Mutating a minibinder against Stage III sporulation protein AH

The target was Stage III sporulation protein AH from Paraclostridium, or possibly one domain of it.

Target sequence: MFHIEIGNVEGRGYKEFIDLVTSLSDKFLLVERNDMRSSDNLINVLKKLESSLIEMKEQSEWPSAMLTESTAKVYYYKIDDNSKNVLKEEVDSLFSWEQPELPEDLCFINGDESWISTSSHEGYCDIISEDDYIIDSILRIEGVEKRFF

Starting binder: MNDEELLEYASNLFEKYEKEAKEYLKKKEGKKISKKVLYRYALFGLIKHLFKKGFSFEEIKKLMKEVVEKFRLMANYYEVLEMVIYYKENN

Modelled complex:
Amino acid sequence: MFHIEIGNVEGRGYKEFIDLVTSLSDKFLLVERNDMRSSDNLINVLKKLESSLIEMKEQSEWPSAMLTESTAKVYYYKIDDNSKNVLKEEVDSLFSWEQPELPEDLCFINGDESWISTSSHEGYCDIISEDDYIIDSILRIEGVEKRFF
Amino acid sequence: MNDEELLEYASNLFEKYEKEAKEYLKKKEGKKISKKVLYRYALFGLIKHLFKKGFSFEEIKKLMKEVVEKFRLMANYYEVLEMVIYYKENN
């Protein structure tokens, strides 16, 4: 099992990242916290994603975070032409998925397990894969930088 | 203990320290806790416990790798290794 942490991915690199990871995932999630304001833009983006929605669950945690005193609406989306287009066109960077302007903490799921978990506020993205070819492919994307600690 | 028993022992300790880390981090008044931070606190508690029980540096490195893999933690093993080294050098 291979694990990397990457920083923000922007511009063309972001679009390439989305293309690659959606091709390898069953679904993704985005989060709307109940203890924060949701802008009109956030609501509009959720409307654009509605046709791709699998389910919304009220949860106190998701792959990148947990809430101490509140819950969030965690939206699970199938990967299709609509949802891929929204992911590629509504933002220009991975960490732009942050409330109140947008739903936050983009995570990608394969089966019952998240393999990409983003914390937009904290500014990191964790990636786990059984296949080092996939890890290497991600690291070759323009603007993707592996973090060292 | 055999390797399977050791992993079960370390796994039970990890779950204990995960619960303790969750309680500790809630006291810090944060509304949102990063899972990355939570797992770092839990893993460090486990490392400390294993050293105090007399496990060797090499045994602890092996067990930490197995725990990270068992729970599919979003924790970089190289970072976990640095935590083991840090504890050993300062204690």
């Amino acid at each position: 099992m291979f694990h990397i942490e990457i920083g923000n991915v922007e511009g063309r690199g972001y679009k390439e990242f989305i293309d690659l990871v959606t091709s390898l995932s069953d679904k993704f999630l985005l989060v709307e916290r109940n203890d924060m304001r949701s802008s009109d833009n956030l609501i509009n983006v959720l409307k654009k994603l509605e046709s791709s929605l699998i389910e919304m669950k009220e949860q106190s945690e998701w792959p990148s975070a947990m809430l101490t005193e509140s819950t969030a609406k965690v939206y699970y989306y199938k990967i299709d032409d609509n949802s891929k287009n929204v992911l590629k066109e509504e933002v220009d960077s991975l960490f732009s998925w942050e409330q109140p302007e947008l739903p936050e903490d983009l995570c990608f799921i394969n089966g019952d397990e998240s393999w990409i978990s983003t914390s937009s506020h904290e500014g990191y993205c964790d990636i786990i894969s059984e296949d080092d070819y996939i890890i290497d492919s991600i690291l070759r994307i323009e603007g993707v930088e592996k973090r060292f600690f | 203990m055999n390797d399977e028993e050791l992993l079960e022992y370390a796994s039970n300790l990890f779950e204990k320290y995960e619960k303790e880390a969750k309680e500790y981090l809630k006291k810090k008044e944060g509304k949102k806790i990063s899972k990355k931070v939570l797992y770092r606190y839990a893993l460090f508690g486990l490392i400390k416990h294993l050293f105090k029980k007399g496990f060797s540096f090499e045994e602890i490195k092996k067990l930490m790798k197995e725990v990270v893999e068992k729970f599919r933690l979003m924790a970089n093993y190289y970072e976990v290794l640095e935590m083991v080294i840090y504890y050993k050098e300062n204690n």

All structures and effects on binding were computed, not measured.

The first mutant was K35R+V80P. Binder K35 lay against target P63 to A65 and formed a salt bridge with E61, while V80 had no lasting contact. The predicted effect was negative. Arginine kept the bridge, but binder K36 lost its own to target D126. Proline, which cannot donate a backbone hydrogen bond, may have strained its helix.

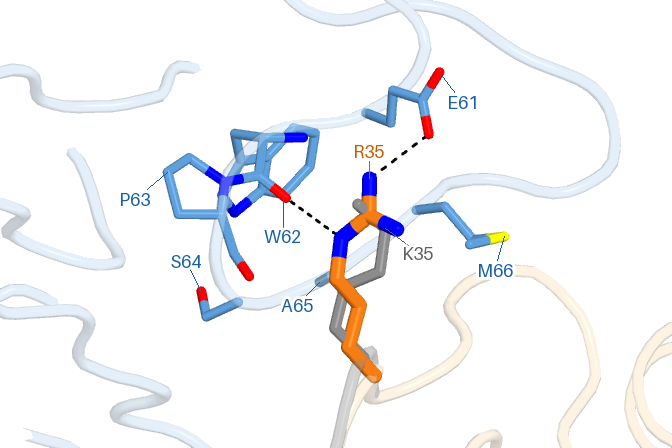
K35R beside target E61 to M66, with the old side chain gray, the new one orange and target residues blue. Only one of the repeated predictions is pictured each time, with dashes for its possible hydrogen bonds; the text counts only contacts that most of the models share.

K32A+L73K changed a lysine that touched target R33, A65 and L67 and paired with E104 and D105, and a leucine that grazed I128. The mutant was predicted to weaken binding. Alanine gave up the salt bridges and most of the packing, probably the main cost, since K73 remained peripheral.

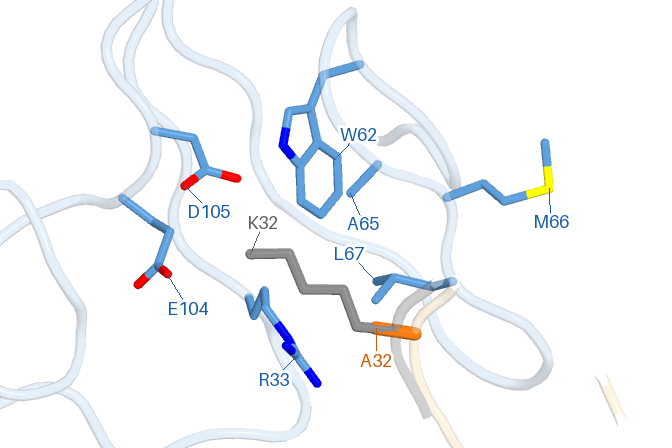
K32A with target R33, L67, E104 and D105.

In I33L+A75L, the isoleucine rested on target M66 and T68, and the alanine's backbone hydrogen-bonded to H3. Predicted affinity was essentially unchanged, and the starting design stayed the running best. Leucine reproduced the contacts at position 33, and the binder's bond to H3 moved to its M74 backbone.

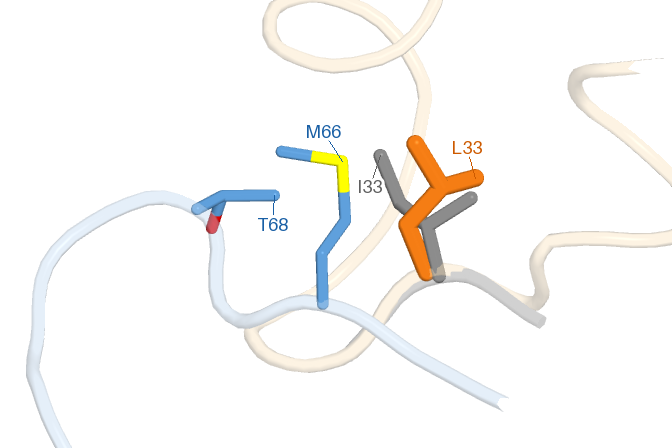
I33L with target M66 and T68.

G30Q+K35N altered a glycine whose backbone bonded to target T68, and the lysine paired with E61. This was expected to reduce affinity. Q30 kept its bond and N35 bonded to the target backbone, but the salt bridge was gone, a plausible cost of a shorter, neutral side chain.

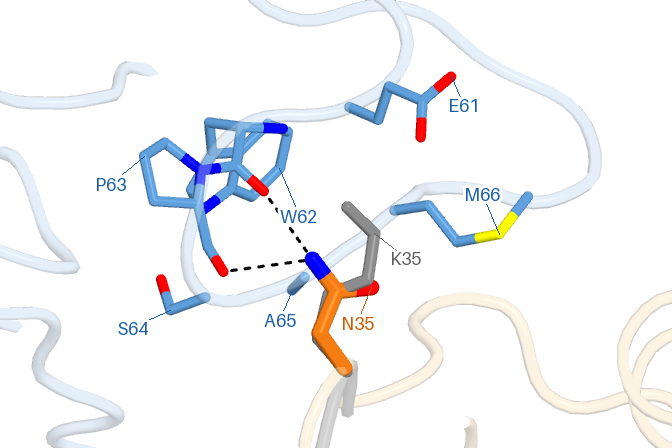
K35N with target E61 to M66.

K32H+A75K replaced the lysine paired with target E104 and D105 and the alanine bonded to H3. It was predicted to impair binding severely. Histidine kept the packing but lost the salt bridges, with no polar contact in exchange. K75 added contacts with target D126 and I128, so the size of the loss is not readily explained.

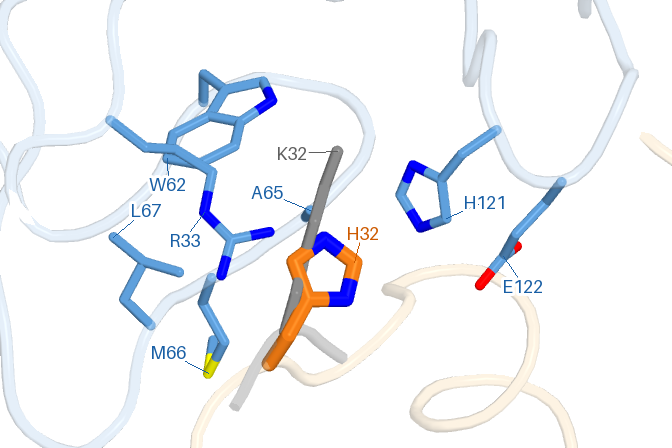
K32H with target R33, A65, L67 and E122.

K35R+E79L revisited the partner of target E61 and changed a glutamate lying against F149. The pair was expected to hurt. Both new residues kept those contacts, but binder K36 again lost its bridge to target D126. That loss accompanied both R35 mutants, suggesting that arginine disturbed its neighbor.

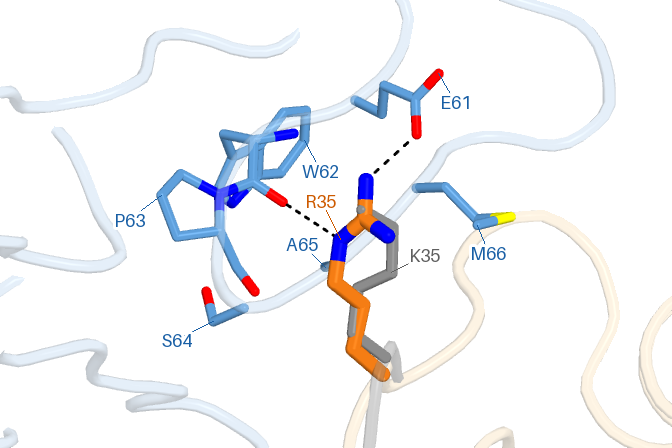
K35R with target E61, W62, P63 and S64.

K32Y+E69D changed the lysine bridging to target E104 and D105 and a glutamate touching M1. It was predicted to strengthen binding and became the running best. Y32 hydrogen-bonded to target E122, while D69 and the binder's L73 backbone bonded to H3. These bonds may have outweighed the lost salt bridges, so a charge at position 32 seemed dispensable.

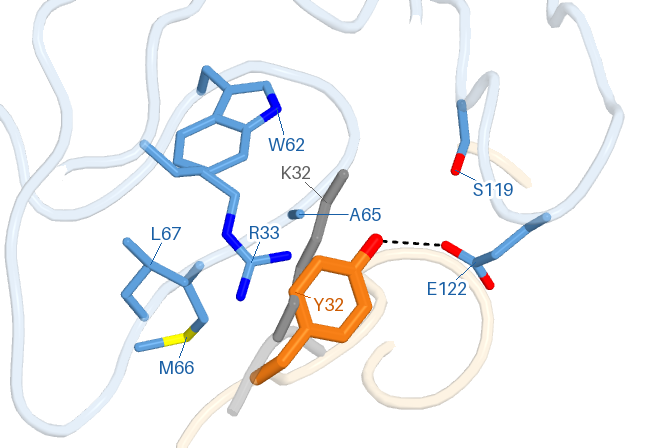
K32Y with target R33, A65 and E122.

In V68L+R72D, the valine touched target H3, and the arginine lay against I128, paired with E113 and bonded to the S114 backbone. The predicted effect was strongly negative. The binder shifted, L68 had no lasting contact, and D72 sat near target E113. Exchanging attraction for repulsion was the likeliest cause.

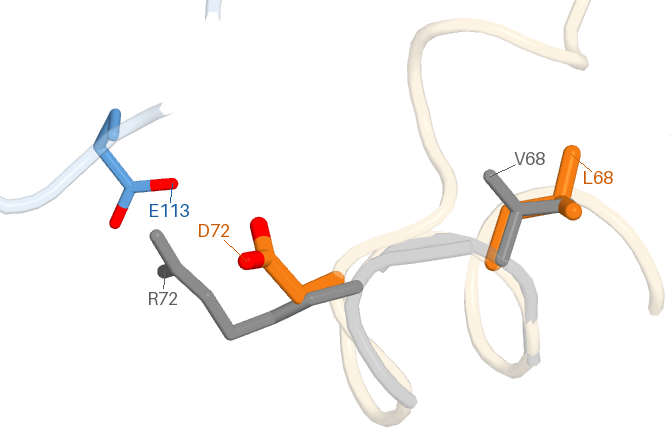
R72D and V68L with target E113, the old binder laid onto the new pose.

K26R+D69S changed a lysine resting on target T68 and the aspartate that touched M1 and bonded to H3. Affinity was expected to fall. R26 still met T68, but serine only brushed M1 and lost the bond to H3, which may account for the decline.

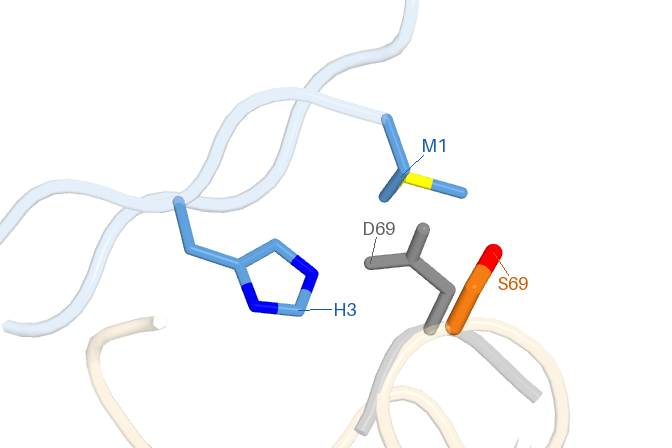
D69S with target M1 and H3.

I33K+M74P replaced the isoleucine on target M66 and T68 and a methionine spread across P63, S64, S117, Y124 and D126. The mutant was predicted to impair binding. K33 preserved the contacts of its position, whereas proline reached only D126, probably leaving too much of this surface uncovered.

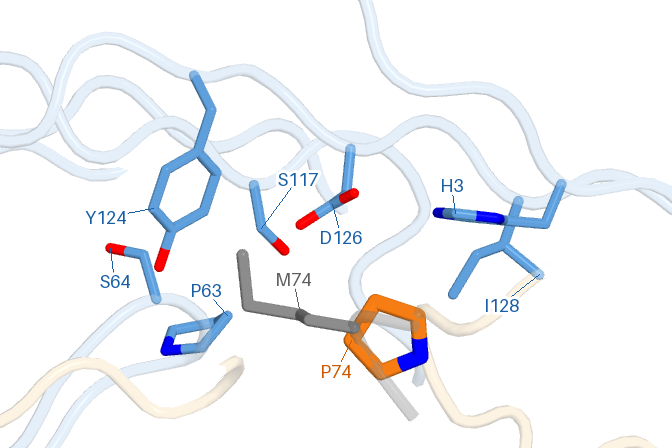
M74P with target P63, S64, S117, Y124 and D126.

In Y32R+A75I, the tyrosine touched target A65 and bonded to E122, and the alanine grazed H3. The predicted effect was positive, and this became the running best. Arginine formed salt bridges with target D105 and E122 and a hydrogen bond with S119, while I75 stayed marginal. The long, positively charged side chain apparently suited this acidic patch, despite nearby target R33 and the loss of several binder contacts with H3.

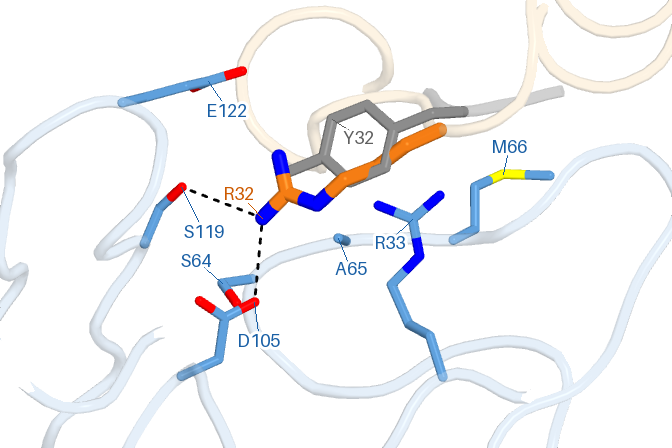
Y32R with target R33, D105, S119 and E122.

K22F+M74Y changed a lysine that touched target M66 and paired with E61, and a methionine now lying along S114 to S117, D126 and I128. It was expected to enhance affinity and was carried forward as the running best. F22 gave up the bridge but covered both M66 and T68. Y74 kept the packing and added hydrogen bonds to the target backbone from S114 to I116, as a ring bearing a hydroxyl can. Either mutation could have supplied the gain.

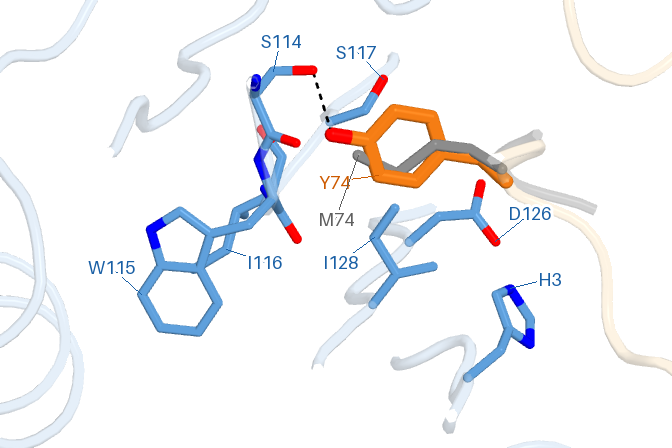
M74Y with target S114 to S117, D126 and I128.

F22L+D69A altered the phenylalanine on target M66 and T68 and an aspartate that by now only brushed M1. Binding was predicted to weaken. Leucine reached M66 but not T68, and alanine had no lasting contact. The smaller side chain at position 22 probably covered the surface less well.

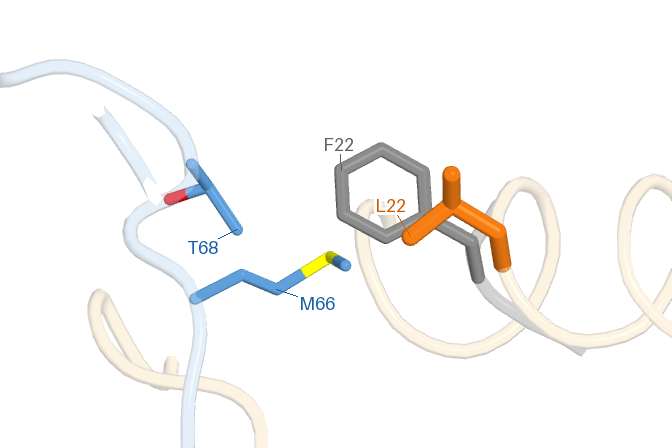
F22L with target M66 and T68.

R32N+K35Q replaced the arginine paired with target D105 and E122 and the lysine paired with E61. The change was expected to hurt. N32 touched only L67, and Q35 kept its bonds to the target backbone but not the salt bridge. Neutral amides apparently could not replace these charge pairs.

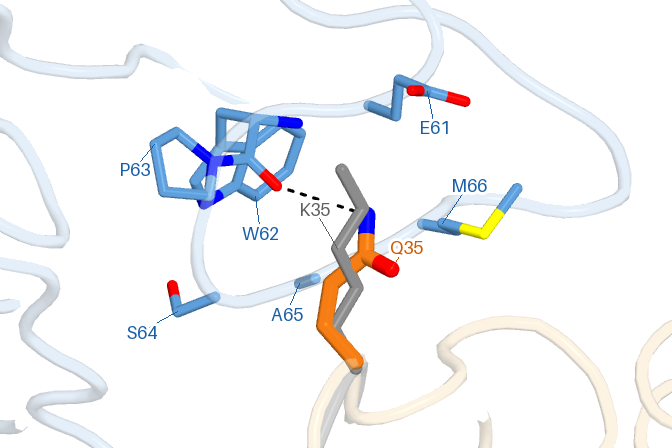
K35Q with target E61 to M66.

R32P+R72V changed two arginines, one paired with target D105 and E122 and the other with E113. The predicted effect was strongly negative. No reliable bound arrangement emerged, so new contacts could not be assigned. Neither replacement can form a salt bridge, and proline may also have distorted the binder's strand.

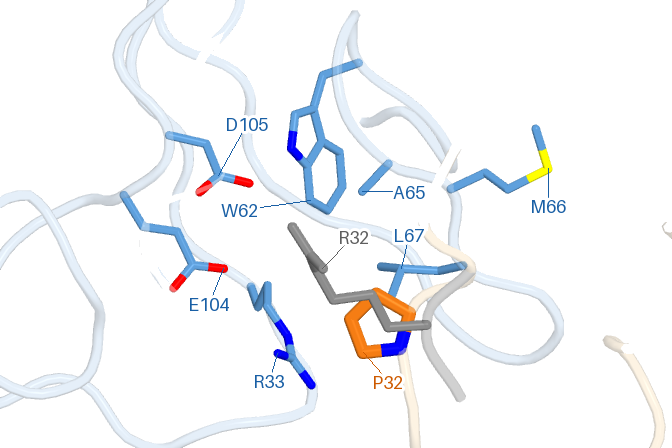
R32P with target R33, L67, E104 and D105.

In F22I+L73F, the phenylalanine covered target M66 and T68, and the leucine grazed I128. This was expected to reduce affinity sharply. Isoleucine missed T68, F73 stayed peripheral, and binder Y74 lost contacts with target W115 and I116. Both patches may have loosened, though these changes explain so large a drop only in part.

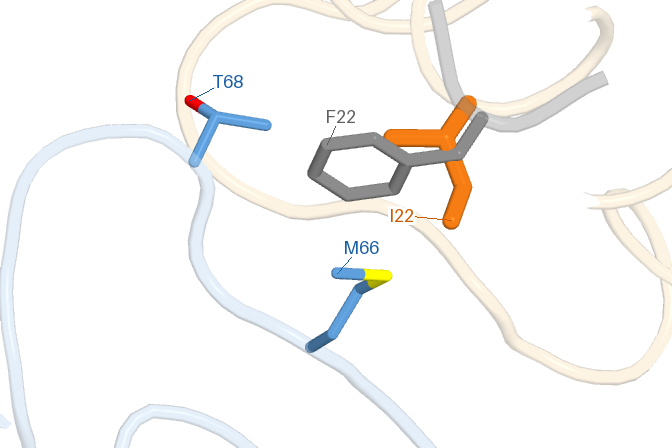
F22I with target M66 and T68.

The best design overall differed from the start by K22F+K32R+E69D+M74Y+A75I. It had a confidently modelled interface and was predicted to bind far more strongly.

Final binder: MNDEELLEYASNLFEKYEKEAFEYLKKKEGKRISKKVLYRYALFGLIKHLFKKGFSFEEIKKLMKEVVDKFRLYINYYEVLEMVIYYKENN

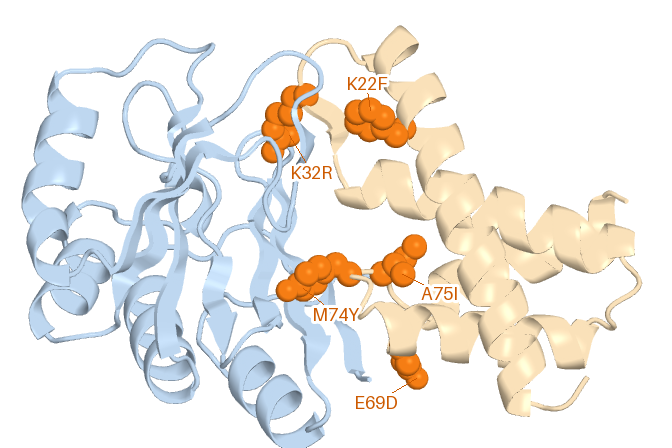
The final complex, target pale blue and binder pale orange, with side chains that differ from the start as orange spheres.

Because mutations came in pairs, the preferences at single positions are inferences. The predictions favor a binder whose backbone at positions 30, 31, 33 and 35 hydrogen-bonds along target S64 to T68, flanked by long basic side chains: R32 for target D105 and E122, K35 for E61, K36 for E5 and D126, and R72 for E113. They also favor aromatic residues at two sites, F22 over target M66 and T68, and Y74 along S114 to S117, where it can both pack and hydrogen-bond.

The predictions disfavor a short side chain or histidine at binder position 32, arginine or a neutral amide at 35, aspartate or valine at 72, and leucine or isoleucine in place of F22. Every mutant that introduced a proline was also predicted to weaken binding.